The target was a carrier domain-containing protein from the FCB group.

Target sequence: MGDIMQDKLIDFIRDEFLDDPDTELDIDTKLISSGMIDSFSLVSLQRFIEQEFGKKIPAPRITAQSFDTVRQMIQIIEQF

Starting antibody Fv: VH: QVQLKQSDAELVKPGASVKISCKASGYPFSSQVSHWVKQKPEQGLDWIGYIRFYNGRAKYNEKFKDKVTLTADKSSSTASMHLNSLTSEDSAVYFCKRVHNGQEYWGQGTTLTVSS VL: DILMTQSHKFMSTSVGDRVSITCKASQDVNKNGAWYQQKPGRSPKVLIYSTSNRQTGVPDRFTGSGSGTDFTLTISNVQSEDLTDYFCQQLVKGHVTFGVGTKLELK

Structure prediction before any mutation:
């Protein structure tokens, strides 16, 4: 379950926000603080998480700091 | 040493289907995607698409969307390209390509000849 | 689709010369241009990615420049092994397009 979740998140980020499908991206890659994606991407991520995993995460939990890696996203998603 | 080995040259009749495979060896694990490229004699390179190993999802050049189906098998580190309804326009060399640790690796090419 | 146009299908040069191969994209591709070399009977080899970054193992005589729609591969001090085919490539949102190629020949 967790491995499926991380792969879906990583694929969504690559397909939605990146030009190069071969970009190295793992669960610990810094996304927003590195400038790889911007904070407006959080809206799309929230929608994807709700649609794909059925999880409604409170808006205060979804920030540039708390959603800076896929690992962080998973840890928060699993709380709900 | 990382190598991409493609299946042998094929000679097939019009209307048939063919499968071209590309297997990686020397990897500690499979790459994220496998790209496919077509090259006809004295023509440029046509990007066909790629397939993502983890989820089997493919992205296609619209030109090839109805001609090609890409598949991937993580356990064997093998990507495959299926071409249907073959015509003489499909005669070409087909390459697979992957990226591993920032390096590009290309298969040796598979020559497909469609002849009646 | 983004079209990559190489205006010269053939270019003649001599060993030791400096030559520039150009490529034009039909749309702005930012810095997503790349250059490939292909020797007869072999698979393509990337020389330059992201417009100007030389791939590991590629000799210093190969340089890339440009941005947006205009990309140039420059070969200084041409060697005999450089007399082969060169293709430009773009990559935007996972979609790849190659130029038709430029063959570099001995004058």
């Amino acid at each position: 379950m967790g491995d499926i979740m991380q792969d879906k998140l990583i694929d969504f980020i690559r397909d939605e926000f990146l030009d190069d499908p071969d970009t190295e991206l793992d669960i610990d890659t810094k996304l927003i603080s590195s400038g790889m994606i911007d904070s407006f991407s959080l809206v799309s991520l929230q929608r994807f998480i709700e649609q794909e995993f059925g999880k409604k995460i409170p808006a205060p939990r979804i920030t540039a700091q708390s959603f800076d890696t896929v690992r962080q996203m998973i840890q928060i998603i699993e709380q709900f | 040493q990382v190598q991409l080995k493609q299946s042998d040259a094929e000679l097939v009749k019009p209307g048939a289907s063919v499968k071209i495979s590309c297997k990686a060896s020397g990897y500690p694990f499979s790459s994220q995607v496998s790209h496919w490229v077509k090259q006809k004699p004295e023509q440029g390179l046509d990007w066909i698409g790629y397939i993502r190993f983890y989820n089997g999802r493919a992205k296609y050049n619209e030109k090839f969307k109805d001609k090609v189906t890409l598949t991937a098998d993580k356990s064997s580190s093998t990507a495959s390209m299926h071409l249907n309804s073959l015509t003489s326009e499909d005669s070409a060399v087909y390459f697979c390509k992957r990226v591993h640790n920032g390096q590009e690796y290309w298969g040796q090419g598979t020559t497909l000849t469609v002849s009646s | 689709d983004i079209l990559m146009t190489q205006s010269h299908k053939f270019m003649s040069t001599s060993v030791g010369d400096r030559v520039s191969i150009t490529c034009k994209a039909s749309q702005d591709v930012n810095k997503n241009g790349a250059w490939y070399q292909q020797k007869p009977g072999r698979s393509p080899k990337v020389l330059i990615y992201s417009t100007s970054n030389r791939q590991t193992g590629v000799p210093d005589r190969f340089t890339g420049s440009g941005s947006g729609t205009d990309f140039t591969l420059t070969i200084s001090n041409v060697q005999s092994e450089d007399l082969t085919d060169y293709f430009c490539q773009q990559l935007v949102k996972g979609h790849v397009t190659f130029g038709v190629g430029t063959k570099l020949e001995l004058k």

All structures and binding outcomes here were computed, and none was tested by experiment.

The first trial made VH V33E/Y50F/Y54F in the starting design, the initial reference (numbering is sequential along each chain, and only binder residues carry VH or VL). VH Val33 had grazed the target's Pro21 and Asp22, VH Tyr50 had rested on Pro21, and VH Tyr54 had packed against and hydrogen-bonded to Asp7. Against the target, these edits made for a worse predicted binder. No reliable pose emerged, though a new carboxylate near Asp22 may have been repelled.

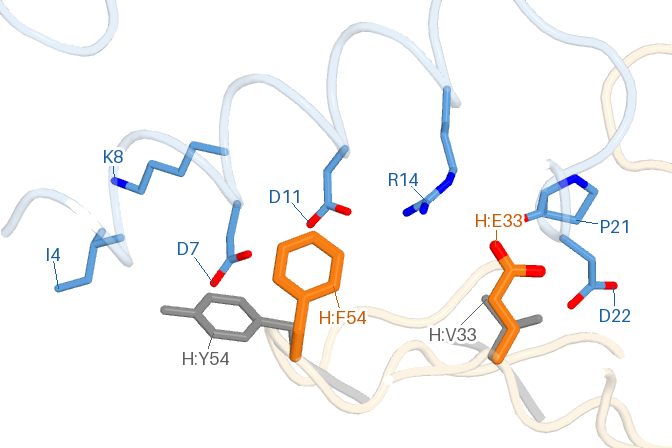
VH Y54F/V33E laid onto the reference pose near Asp7, Pro21 and Asp22, with old side chains gray, new ones orange and target residues blue. The close-ups each come from a single predicted structure, whose polar contacts are dashed; the text goes by what most predictions agree on, which may be fewer bonds.

VH R52N removed an arginine that formed salt bridges with Asp11 and Asp15 but lay close to Arg14. For this variant, the computed strength of binding persisted, and the reference stayed. The asparagine only brushed Asp11 and Arg14, while VH Gln32 gained a hydrogen bond to the Leu25 backbone and VH Val33 settled against Asp22. These gains, with less charge repulsion, perhaps offset the lost bridges.

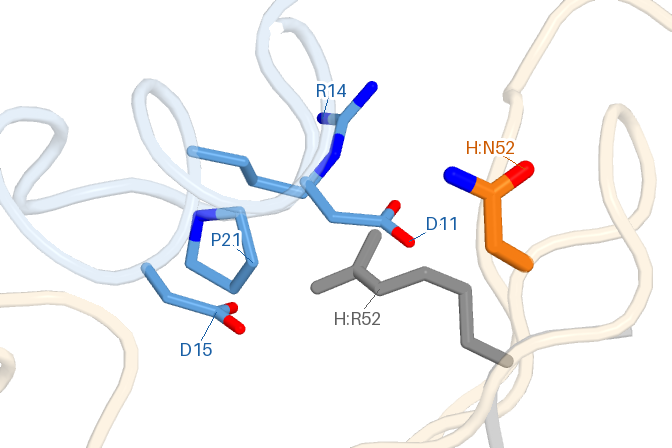
VH R52N beside Asp11, Arg14 and Asp15.

Next came VH Q32Y/V99L with VL G94N. VH Gln32 had hydrogen-bonded to Arg14, VH Val99 had leaned on Asp22, and VL Gly94 had shared a backbone hydrogen bond with Asp19. What these edits produced was weaker predicted binding. The variant could not be placed confidently; all three residues grew, so crowding was plausible.

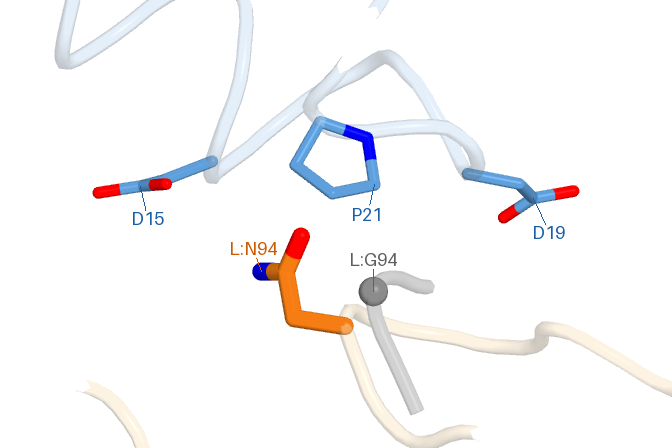
VL G94N near Asp15, Asp19 and Pro21.

VH Y50N/N101F with VL K93I replaced the ring on Pro21, an asparagine skimming Glu24, and a lysine hydrogen-bonded to the Glu16 backbone and, through its own backbone, to Asp19. So edited, the binder was expected to bind less strongly. Its pose was uncertain, leaving the loss of ring packing on proline as just one candidate cause.

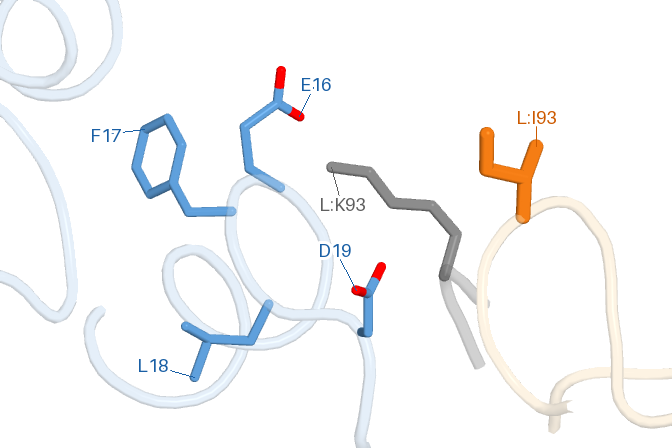
VL K93I laid onto the reference pose beside Glu16 through Asp19.

VH V33L came with VL L91Y/G94K. VH Val33 had lightly touched Pro21 and Asp22, while in CDR-L3, VL Leu91 had lain across Asp19, Asp20 and Pro21 and VL Gly94 had held the Asp19 backbone. The binder bearing these edits was predicted to stick worse than the reference. No dependable pose resulted; the target's loop may have left little room for larger side chains.

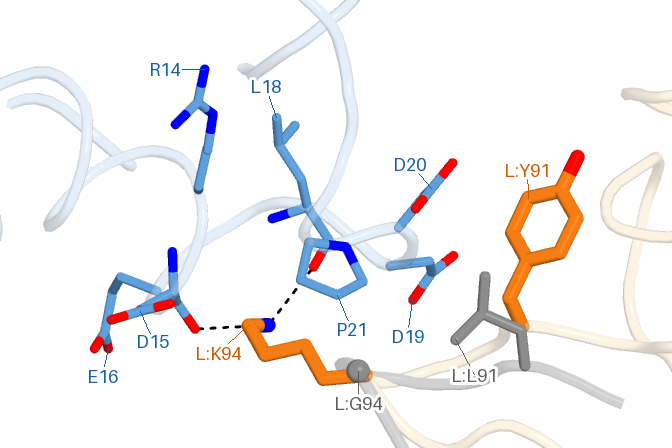
VL G94K/L91Y near Asp19, Asp20 and Pro21.

VH Y54M/N55A/N101D altered residues that had hydrogen-bonded to Asp7, hydrogen-bonded to Asp11 and grazed Glu24, respectively. This made for an essentially unchanged binder in the prediction, and the edits were not kept. Methionine still packed against Asp7, alanine scarcely reached Asp11, and aspartate found no steady partner. VH Tyr50 and VH Arg52 gained hydrogen bonds to Asp15 and the Pro21 backbone, while VL Lys93 lost its bond to Glu16, so gains and losses probably balanced.

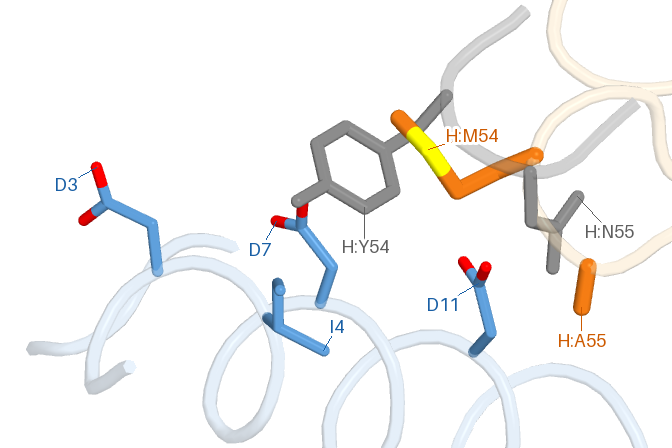
VH Y54M/N55A near Asp7 and Asp11.

VH Q32L, in CDR-H1, removed the glutamine that hydrogen-bonded to Arg14. The predicted strength of binding grew, and this variant became the reference. The leucine packed against Asp22, and neighbouring VH Val33 now rested on Pro21. Close fit against this loop seemed worth more than a polar bond that water could also supply.

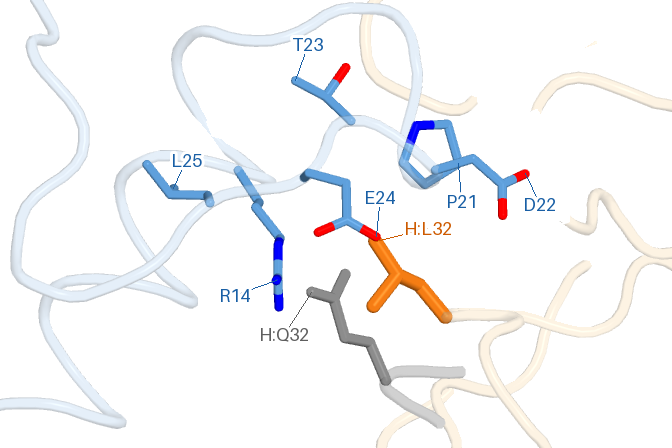
VH Q32L near Arg14, Pro21 and Asp22.

VH Y50S with VL L91V/V92A shortened the tyrosine on Pro21, the leucine spanning Asp19 to Pro21, and a valine just reaching Asp19. What they produced was far weaker computed binding. There was no trustworthy pose, but trimming both chains probably left the target's loop poorly supported.

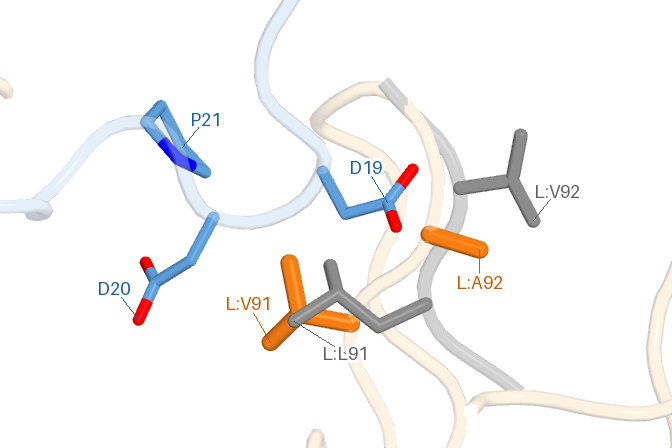
VL L91V/V92A beside Asp19, Asp20 and Pro21.

VH V33W/Y50R/Y54S with VL G94R changed the valine and tyrosine lying on Pro21, the tyrosine against Asp7, and the glycine bonded to the Asp19 backbone. With these edits, the binder was expected to bind far less strongly. It found no convincing pose, and added bulk around the loop could not be separated from the loss of the tyrosine rings as a cause.

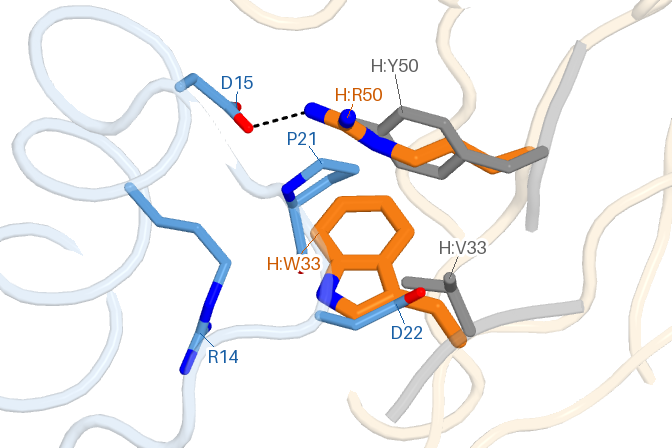
VH Y50R/V33W near Arg14, Asp15, Pro21 and Asp22.

VH R52L/Y54L/R57L/V99T followed. In the current reference, VH Arg52 lay against Arg14 despite their like charges, VH Tyr54 against Asp7 and VH Val99 against Asp22, while VH Arg57 formed a salt bridge with Asp11. The edited binder was predicted to stick worse than the reference. Its placement was unresolved; a leucine-rich CDR-H2 may have offered the charged helix too few polar partners.

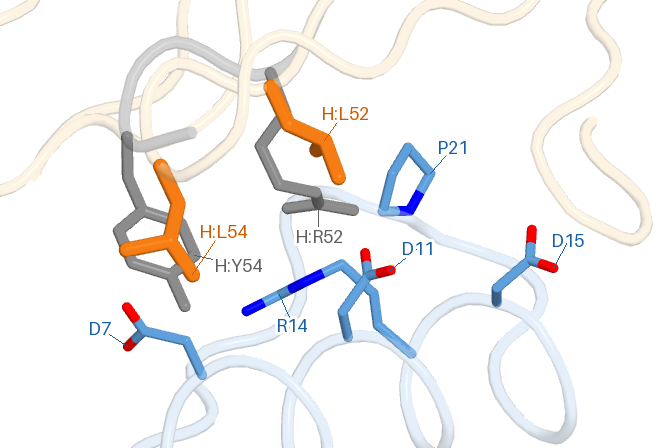
VH R52L/Y54L near Asp7, Asp11, Arg14 and Asp15.

VH R57N alone removed that salt bridge to Asp11. It made for about the same predicted binder, and the reference stood. The asparagine held no steady contact, so the unchanged outcome suggested that the bridge had contributed little.

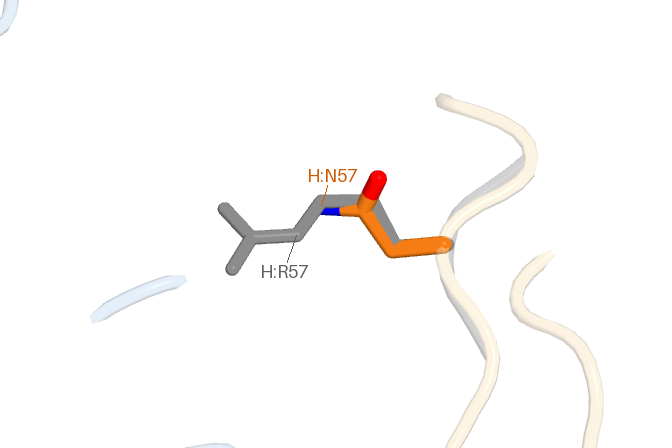
VH R57N, with the old binder laid onto the new pose and no target residue close enough to draw.

VH S31R/R52Y/N55V/R57N combined that edit with changes to a serine lacking steady contact, the arginine against Arg14, and an asparagine now only brushing Asp11. The computed strength of binding grew, and all four edits entered the reference. VH Arg31 formed a salt bridge with Asp7 and a backbone hydrogen bond to Arg14, and VH Tyr52 covered Asp11, Arg14 and Asp15. VH Val55 packed against Lys8, Asp11 and Phe48, VH Asn57 hydrogen-bonded to Asp15, and the CDR-H2 backbone bonded to Asp11, although VL lost some contacts with Glu16 and Asp19. Better charge matching and packing along the helix probably helped, but no single edit could be credited.

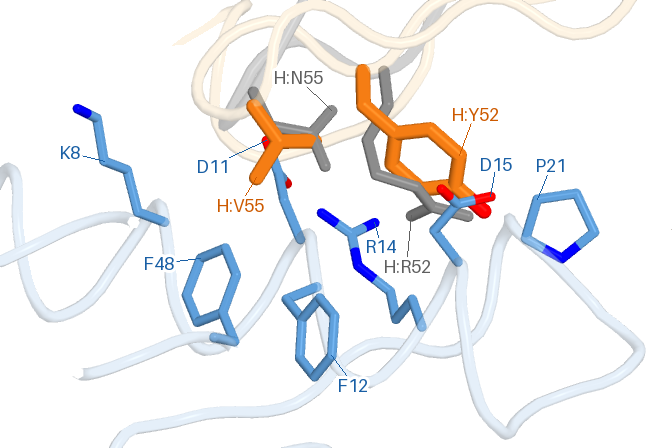
VH R52Y/N55V near Lys8, Asp11, Arg14, Asp15 and Phe48, with the old binder laid onto the new pose.

VH Y52R/N101Y/G102S replaced the ring covering Asp11, Arg14 and Asp15, a CDR-H3 asparagine whose backbone bonded to Glu24, and a glycine without steady contact. What this produced was much weaker modelled binding. No pose was secure. Returning a positive charge beside Arg14 may have hurt, as may reshaping CDR-H3.

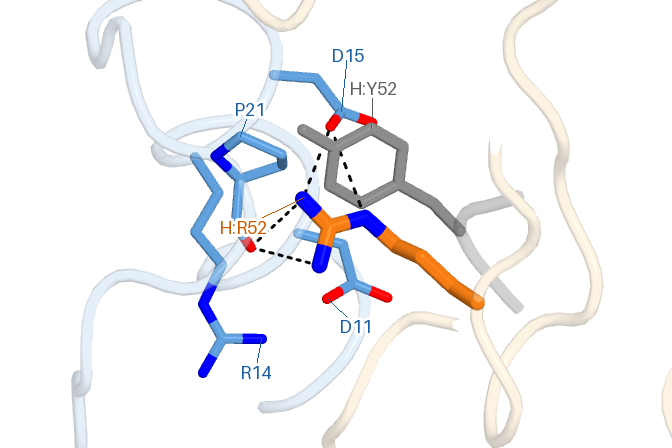
VH Y52R beside Asp11, Arg14 and Asp15.

VL V92Y enlarged a valine that by now had no lasting hold on the target. So edited, the binder was expected to bind far less strongly. The tyrosine packed against Asp19 and VL Asn32 regained a hydrogen bond there, but VH Val33 left Pro21 and VH Tyr54 lost its bonds to Asp7 and Asp11. In this setting, the local gain apparently came at the expense of how VH sat.

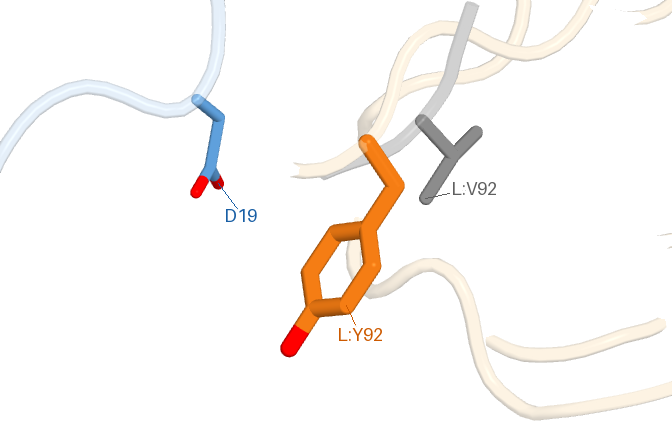
VL V92Y beside Asp19.

VH Y52D/V99G/H100F changed the tyrosine lying across Asp11, Arg14 and Asp15, together with two CDR-H3 residues, the valine against Asp22 and a histidine hydrogen-bonded to Glu24. The binder bearing these edits was predicted to stick far worse than the reference. Where it sat remained unclear, but a carboxylate facing Asp11 and Asp15 may have been repelled, and the CDR-H3 edits probably cost both the packing and the hydrogen bond.

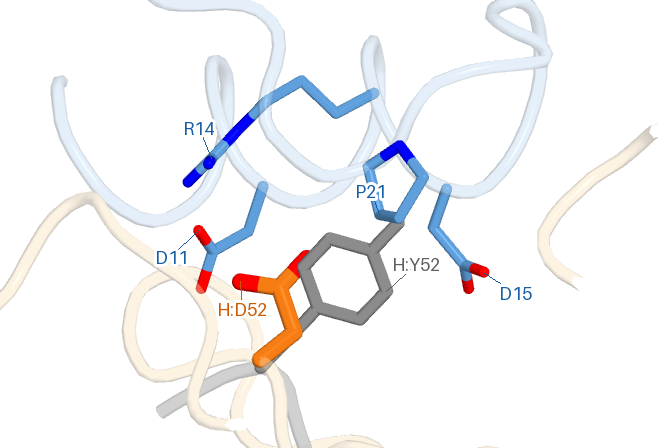
VH Y52D laid onto the reference pose near Asp11, Arg14 and Asp15.

VH V33G with VL V29S/V92Y removed the side chain resting on Pro21 and changed two valines that had no steady contact. Against the target, these edits made for a better predicted binder, which became the reference. Neither VH Gly33 nor VL Ser29 touched the target steadily, and VL Tyr92 only grazed Asp19. However, VH Leu32 gained packing against Arg14 and Asp22, and VH Tyr50 bonded to the Pro21 backbone. VH His35 lost its packing on Asp22, and VH Tyr54 and VH His100 lost hydrogen bonds to Asp7 and Glu24. Glycine perhaps let the target settle in a way that accommodated the new tyrosine, but the contacts did not establish this.

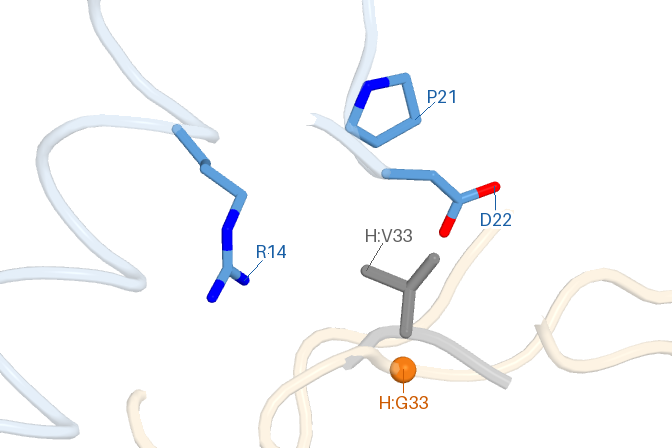
VH V33G near Arg14, Pro21 and Asp22.

That design was the best overall, with a confidently modelled interface and far better predicted binding than the start. It carried VH S31R/Q32L/V33G/R52Y/N55V/R57N and VL V29S/V92Y.

Final sequence: VH: QVQLKQSDAELVKPGASVKISCKASGYPFSRLGSHWVKQKPEQGLDWIGYIYFYVGNAKYNEKFKDKVTLTADKSSSTASMHLNSLTSEDSAVYFCKRVHNGQEYWGQGTTLTVSS VL: DILMTQSHKFMSTSVGDRVSITCKASQDSNKNGAWYQQKPGRSPKVLIYSTSNRQTGVPDRFTGSGSGTDFTLTISNVQSEDLTDYFCQQLYKGHVTFGVGTKLELK

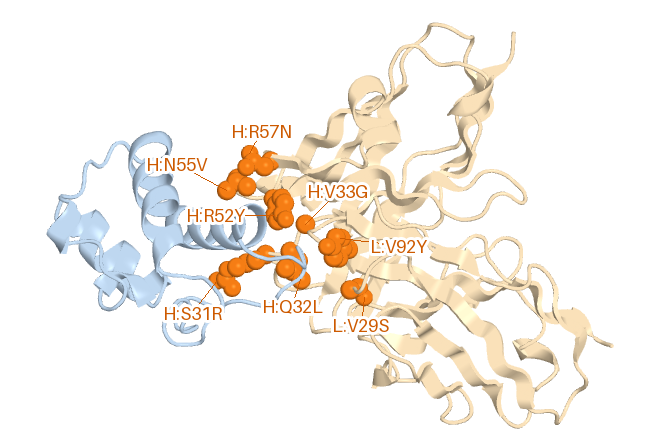
The whole final complex, with the target pale blue, the binder pale orange and side chains that differ from the start as orange spheres.

Along the target's helix, the predictions favored a positive charge at VH 31 facing Asp7, tyrosines at VH 52 and 54 lying across the charged side chains, and a compact hydrophobic residue at VH 55 reaching Phe12 and Phe48. VH Asn57 and VH Lys59 supplied polar partners for Asp15. Several of these arrived together, and the only gain isolated to one edit was leucine at VH 32, which ended up against Arg14 and Asp22.

Around the loop from Asp19 to Asp22, they favored keeping the ring of VH Tyr50, the hydrogen bond from VH His35, aliphatic packing from VH Val99 and VL Leu91, and the backbone bonds of VL Lys93 and VL Gly94. They disfavored every combination that enlarged VH 33 or replaced VH Tyr50, VH Val99, VL Leu91 or VL Gly94, as well as those that exchanged VH Tyr52 for a charged residue. Tyrosine at VL 92 was disfavored alone and accepted only alongside smaller residues at VH 33 and VL 29.